Side-chain swaps in an antibody Fv modelled against an acyl carrier protein

The target was the acyl carrier protein from Candidatus Hydrogenedentes.

Target sequence: MGTDANIAETIRKIIAERLDRKLEEVVDEARFIDDLGADSLDQTELLMALEEEFNIEIDDDANNIETVGDAIAYIEARREKTA

Starting Fv, numbered sequentially along each chain: VH: EVQLVQSGPELKKPGASVKVSCKASGYGLKFSIINWVRQAPGQGLEWMGWIYALDSDTTYADDFKGRFVFSLDTSVSTAYLQISSLKAEDTAVYYCERSKSNGNWGQGTLVTVSS VL: DIQVTQSPSSLSASVGDRVTITCITSTDVTDYLNWYQQKPGKVPKLLISGAKFLQPGVPSRFSGSGSGTDFTLTISSLQPEDVATYYCLQDHRKPYTFGQGTKVEIK

The two are predicted to dock like this:
Amino acid sequence: MGTDANIAETIRKIIAERLDRKLEEVVDEARFIDDLGADSLDQTELLMALEEEFNIEIDDDANNIETVGDAIAYIEARREKTA
Amino acid sequence: EVQLVQSGPELKKPGASVKVSCKASGYGLKFSIINWVRQAPGQGLEWMGWIYALDSDTTYADDFKGRFVFSLDTSVSTAYLQISSLKAEDTAVYYCERSKSNGNWGQGTLVTVSS
Amino acid sequence: DIQVTQSPSSLSASVGDRVTITCITSTDVTDYLNWYQQKPGKVPKLLISGAKFLQPGVPSRFSGSGSGTDFTLTISSLQPEDVATYYCLQDHRKPYTFGQGTKVEIK
Repeated sequence: MGTDANIAETIRKIIAERLDRKLEEVVDEARFIDDLGADSLDQTELLMALEEEFNIEIDDDANNIETVGDAIAYIEARREKTA
Repeated sequence: EVQLVQSGPELKKPGASVKVSCKASGYGLKFSIINWVRQAPGQGLEWMGWIYALDSDTTYADDFKGRFVFSLDTSVSTAYLQISSLKAEDTAVYYCERSKSNGNWGQGTLVTVSS
Repeated sequence: DIQVTQSPSSLSASVGDRVTITCITSTDVTDYLNWYQQKPGKVPKLLISGAKFLQPGVPSRFSGSGSGTDFTLTISSLQPEDVATYYCLQDHRKPYTFGQGTKVEIK
């Protein structure tokens, strides 16, 4: 329930830094490939950074992530399910 | 920005069933956890449980195991609460809430169960 | 299950007064304690998450403090629009549990 107000902001900062994009470009609707220019190596490195930052294990469901909003929701749900 | 819009008020008799809908607008519910919260007239808030959109995994608080069923239809970005064998004590406002969303709540659905 | 005891159950105060509401949990919830405001006839609104983090658009007269088992919501200078019932919620362990609520009124 509630919220962890800093998780989404932290995820956006990691994405912006890893993809060399301005933070204002990293909106929920932004697509990693089409809008932010990520390739397969970028996606792998981003997932590894998120695993380390949030101490979570990324699973095959991460293959369904297309947008910044998807990534945020995925990480938040992984944390809450294990709570 | 996601908004949650719930179905309208329901007036039911004891023994009937009701299905409350909670539709997300904006981007969909793909990876979301949807909580359900009950508030009986003049009473406090009570967490009922949640459903995870991707795999339909559910958790129910003990008082809601049985007649209360959460479901989700991702094709229309809608979560559902179904209550079977309605009792007078089920009279309440039922809220959906998207977890970790800065408190994004539906507007609530009043279910009234009366003879 | 984690019991959440909120106090007082109601209070009446004057505009400009400092108001303090407390929540005590039966076990350590670290900082997984949230505060909600529900005005009459309205949906609950999240004010504070993680014990102390003020949500966007919430007036700065609201603040939260505490960790572990003892938590406080403070309204530094009560305003007429703050008439509401306030709830705390622990979301550290399922089932998530709300406090009983504190009804705040103006004298």

All structures and outcomes were computed rather than measured, and real binding may differ.

The first candidate combined heavy-chain D57E with light-chain Y32W, and its predicted affinity was higher than that of the starting design. In CDR-H2, the longer acid kept the salt bridge to target K81. In CDR-L1, tryptophan packed against target R79, which tyrosine had only grazed. A broad indole ring suits an arginine side chain, although neither swap was tested alone. This candidate became the parent.

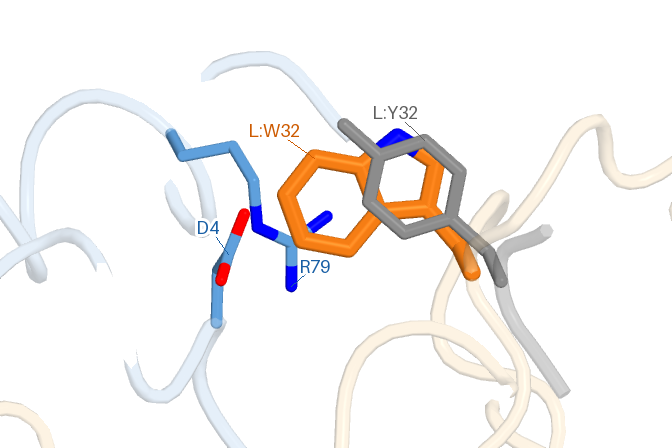
Light-chain Y32W near target D4 and R79, with the old side chain in gray, the new one in orange and target residues in blue. Dashes in these pictures mark polar contacts in a single prediction; the discussion ignores those that don't recur across predictions.

With light-chain R93L/Y96R in CDR-L3, computed binding went down. R93 had only brushed target A83, but Y96 had packed against target M1 and hydrogen-bonded to target E80. Neither replacement held a lasting contact, and the Fv shifted on the target. Losing the tyrosine was the likelier cause, and the parent was retained.

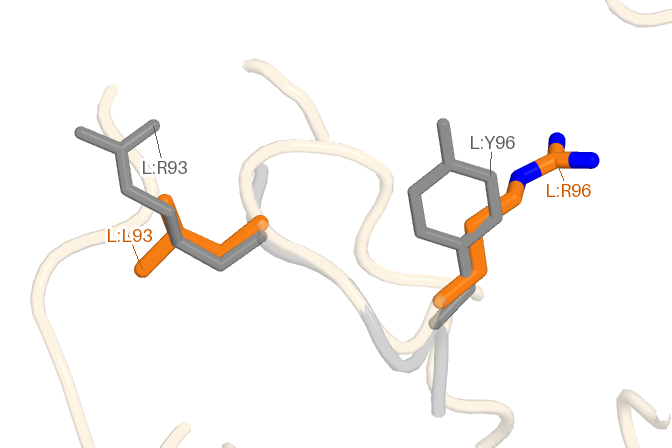
Light-chain R93L/Y96R, with no target residue near enough to draw.

Heavy-chain N35F/D55E was computed to be unfavorable. E55 preserved the salt bridge to target K81 and added packing. However, F35 lost the asparagine's contact with target M1 and lay only loosely against target E80. The binding position changed, and heavy-chain V37 also left M1, suggesting that the ring was too bulky for the space around the methionine.

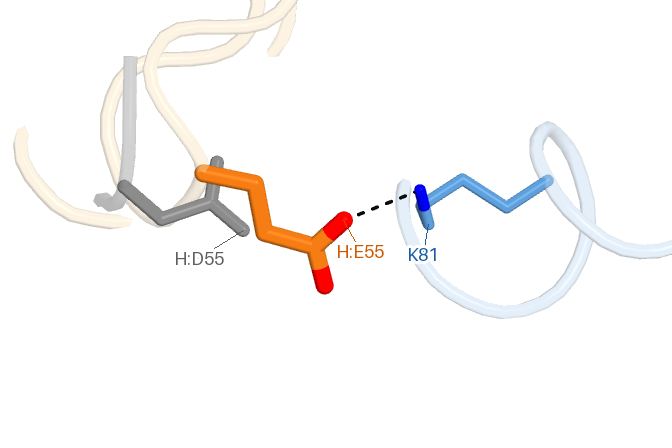
Heavy-chain D55E beside target K81.

The conservative light-chain pair F53Y/L89I was inferior to the parent by the score. Position 53 still rested on target N6, and position 89 on target M1. Nearby, light-chain D91 lost its backbone hydrogen bond to target R79, and light-chain Y96 bonded to the backbone of target E80 instead of its side chain. Branching closer to the backbone at position 89 may have disturbed CDR-L3, but the swaps were not separated.

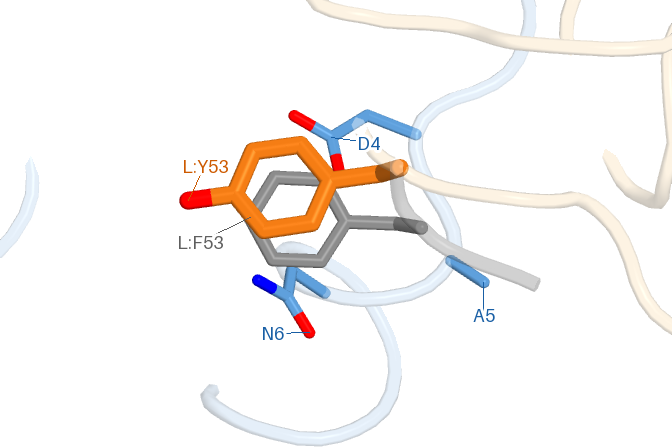
Light-chain F53Y with target D4, A5 and N6.

Light-chain S49R made the modelled interface deteriorate sharply. This framework serine had hydrogen-bonded to the backbone of target T3 and A5, whereas with arginine the complex could not be placed reliably. A small hydroxyl side chain can sit close to a backbone, and a long, charged one probably had no room there.

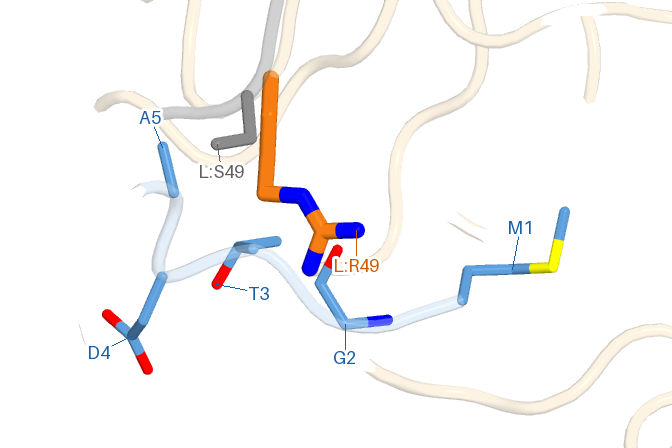
Light-chain S49R alongside target residues M1 to A5.

For heavy-chain K100G in CDR-H3, predicted affinity was much higher. The lysine had formed a salt bridge with target D28 and a hydrogen bond from its backbone to target T3. Glycine exchanged these for a backbone-to-backbone hydrogen bond with target M1, while heavy-chain S101 and N102 gained hydrogen bonds to target E76 and D28, respectively. Removing the side chain plausibly let the loop settle around the target's N-terminus, outweighing the lost ion pair. This candidate became the parent.

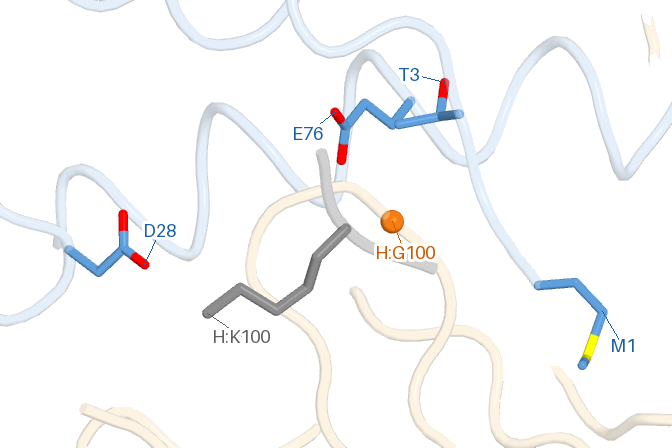
Heavy-chain K100G among target M1, T3, D28 and E76.

Heavy-chain K30R left computed binding essentially unchanged. The CDR-H1 lysine had hydrogen-bonded to the backbone of target N64 and paired with target E66, while arginine only skimmed N64. Those bonds apparently contributed little, and the swap was not kept.

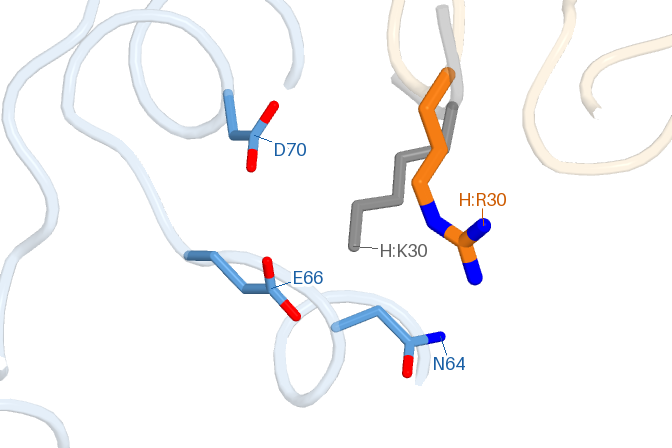
Heavy-chain K30R near target N64, E66 and D70.

Heavy-chain G28T with light-chain R93K was neutral by the score. Threonine came just within reach of target D70, where glycine had made no stable contact, and lysine remained as marginal to target A83 as arginine had been. Both positions seemed peripheral, and the parent stood.

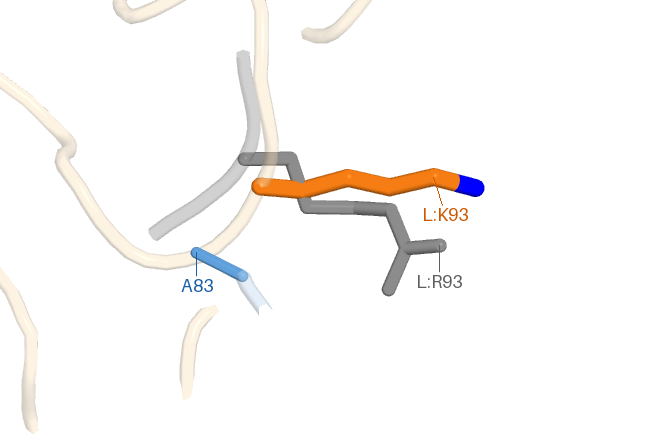
Light-chain R93K beside target A83.

Heavy-chain I33P with light-chain H92D/Y96F was computed to be strongly unfavorable. I33 had packed against target A77 and E80, but proline met target T3 in a rearranged complex. F96 touched target M1 and G2 without bonding to E80, and D92 lay loosely by target K81, away from the histidine's weak contacts with R79 and A83. Heavy-chain W50 and Y52 both lost K81. Proline restricts the backbone and may have distorted the end of CDR-H1, although it was not tested alone.

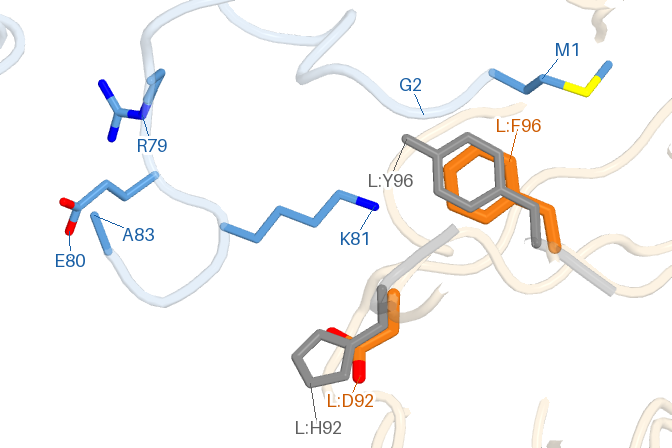
Light-chain H92D/Y96F with target M1, G2, R79, E80, K81 and A83.

Computed binding also fell steeply with heavy-chain E57R and light-chain N34S/Y96D. R57 replaced a salt bridge with a positive charge next to target K81. S34 loosened the asparagine's packing on target G2. D96 hydrogen-bonded to the backbone of target M1 but gave up the tyrosine's packing on M1 and both its contacts with E80. Charge repulsion and lost packing could each have contributed.

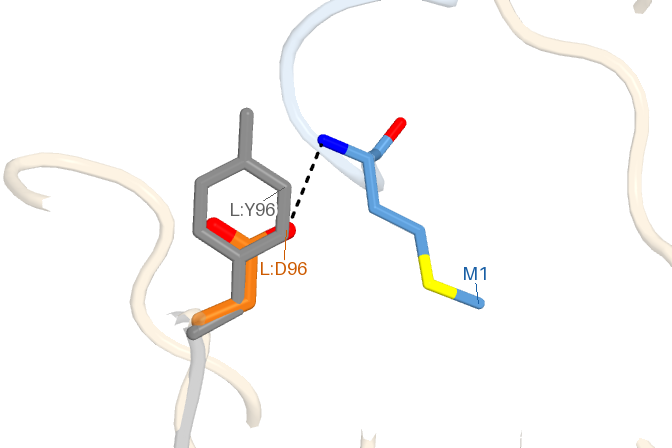
Light-chain Y96D near target M1.

Heavy-chain K30R together with light-chain R93K produced no appreciable change in predicted affinity. This time R30 formed salt bridges with both target E66 and D70, in place of the lysine's bonds to N64 and E66, while K93 again just reached target A83. An extra ion pair thus brought no evident benefit, perhaps because water competes well for such charges. Neither swap was kept.

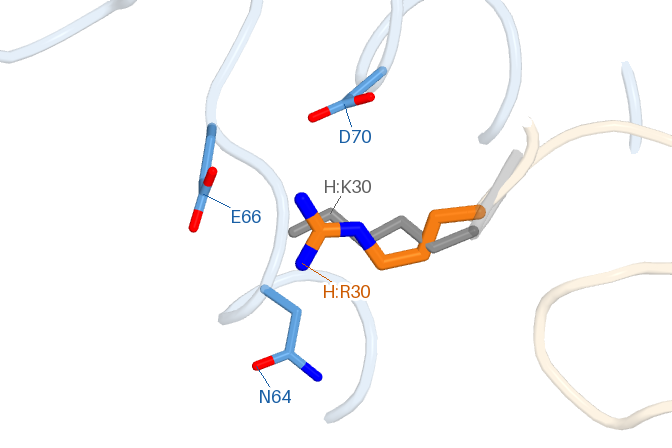
Heavy-chain K30R with target N64, E66 and D70.

The heavy-chain candidate F31K/I33Y/G100N was far inferior by the score. F31 had covered target N64, I65, D70, A73 and Y74, a patch with which the flexible, charged lysine made only glancing contact. Y33 kept target E80 but lost A77. N100 packed on target I72 and hydrogen-bonded to E76, surrendering the glycine's backbone bond to M1. The Fv moved, and heavy-chain W50 and Y52 left target K81. The loss of broad aromatic packing was a plausible cause, though all three swaps altered established contacts.

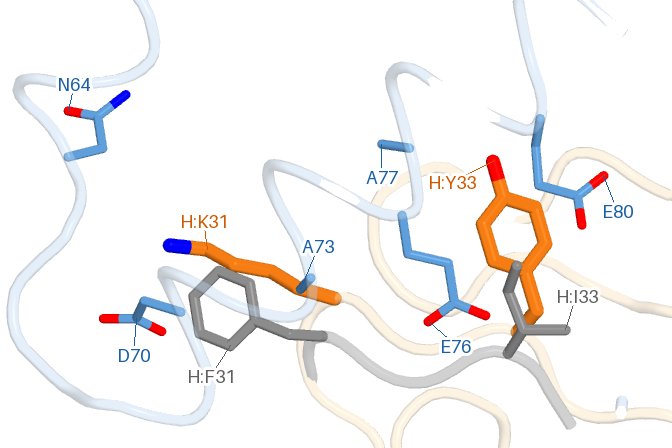
Heavy-chain F31K/I33Y with target N64, D70, A73, E76, A77 and E80.

Light-chain D91H was computed to be about neutral. The aspartate had formed a salt bridge and a backbone hydrogen bond with target R79, but had also sat close to the like charge of target E80. Histidine kept only the packing on target M1, while light-chain W32 gained contacts with E80 and A83. Lost attraction may have been offset by relieved repulsion and new packing, and the parent was retained.

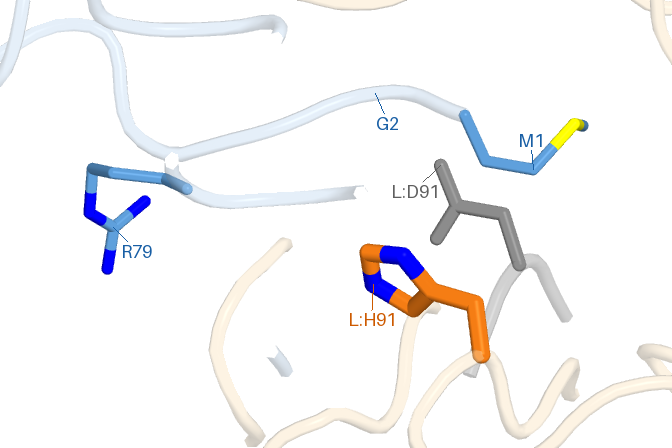
Light-chain D91H near target M1, G2 and R79.

With light-chain Y96F alone, predicted affinity was lower. Phenylalanine still packed against target M1 and E80 and also reached A83, but lacked the hydroxyl that had bonded to E80. Heavy-chain N35 picked up a hydrogen bond to that glutamate, while heavy-chain G100 lost its bond to M1. This single swap suggested that the tyrosine hydroxyl mattered, consistent with the poorer results of the other replacements at this position.

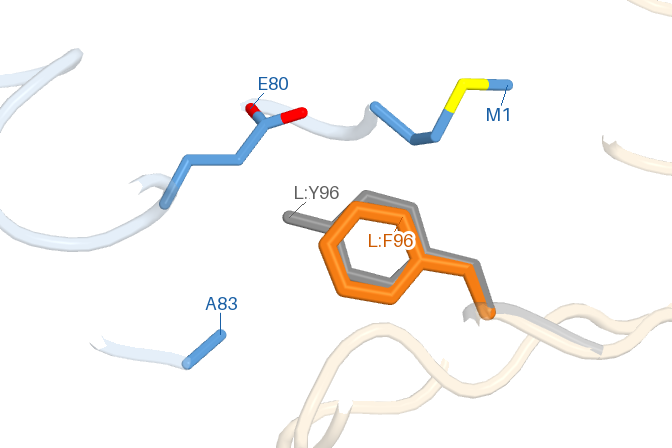
Light-chain Y96F with target M1, E80 and A83.

The modelled interface deteriorated with light-chain H92D/Y96F as well. D92, like histidine, only brushed target R79 and A83, and F96 again packed without a hydrogen bond to E80. The aspartate therefore did not rescue Y96F. The decline was milder than when heavy-chain I33P had accompanied this pair, which implicated the proline in that larger loss.

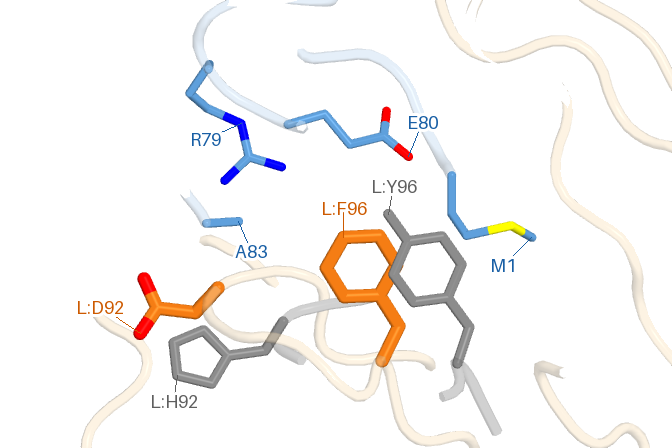
Light-chain H92D/Y96F with target M1, R79, E80 and A83.

Heavy-chain L29F with light-chain F53S/H92D improved the modelled interface. Neither residue at heavy-chain position 29 contacted the target consistently. S53 gave up the phenylalanine's packing on target D4 and N6, retaining a faint contact with D4, and D92 only grazed target R79. Heavy-chain Y27 moved from target G69 to E29. These contacts did not explain the gain, and no single swap could be credited. All three were carried forward.

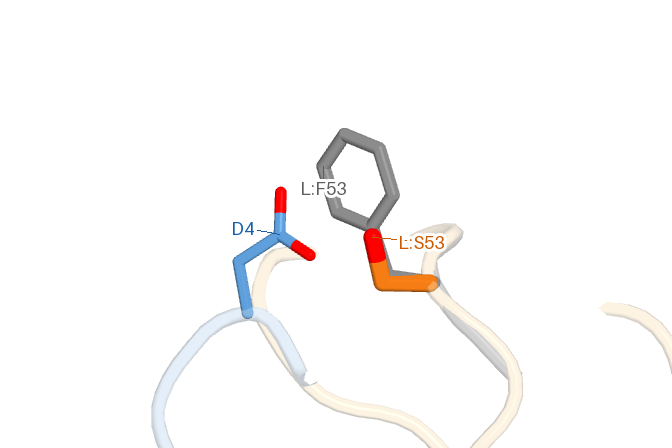
Light-chain F53S beside target D4.

This candidate was the best overall and was far superior to the starting design by the score. It carried heavy-chain L29F/D57E/K100G and light-chain Y32W/F53S/H92D.

Final Fv: VH: EVQLVQSGPELKKPGASVKVSCKASGYGFKFSIINWVRQAPGQGLEWMGWIYALDSETTYADDFKGRFVFSLDTSVSTAYLQISSLKAEDTAVYYCERSGSNGNWGQGTLVTVSS VL: DIQVTQSPSSLSASVGDRVTITCITSTDVTDWLNWYQQKPGKVPKLLISGAKSLQPGVPSRFSGSGSGTDFTLTISSLQPEDVATYYCLQDDRKPYTFGQGTKVEIK

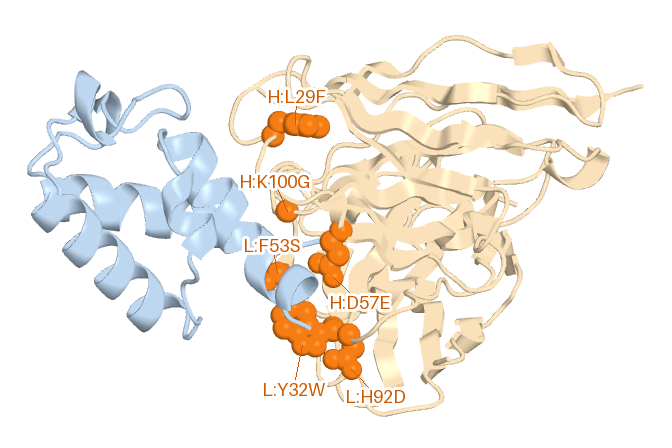
The final complex, with the target in pale blue, the Fv in pale orange and side chains that differ from the start as orange spheres.

Overall, the predictions favored an Fv that enclosed target M1 between its chains, using heavy-chain N35, W47, S99 and W105 and light-chain L89 and Y96. Beside the target's N-terminus, they favored small residues, namely glycine at heavy-chain 100 and serine at light-chain 49. Light-chain 96 was best served by tyrosine, which both packed on M1 and hydrogen-bonded to target E80. The preferred designs also kept aromatic heavy-chain F31 on the patch around target I65, A73 and Y74, and aliphatic heavy-chain I33 against A77 and E80. They met target K81 with heavy-chain W50 and Y52 and acids at heavy-chain 55 and 57, and target R79 with light-chain W32.

The predictions disfavored arginine at light-chain 49 and loss of the light-chain Y96 hydroxyl. On the less direct evidence of combined swaps, they also argued against a bulky ring at heavy-chain 35, proline at heavy-chain 33, lysine at heavy-chain 31 and a positive charge facing K81. Exchanging lysine and arginine at heavy-chain 30 or light-chain 93 offered no computed advantage.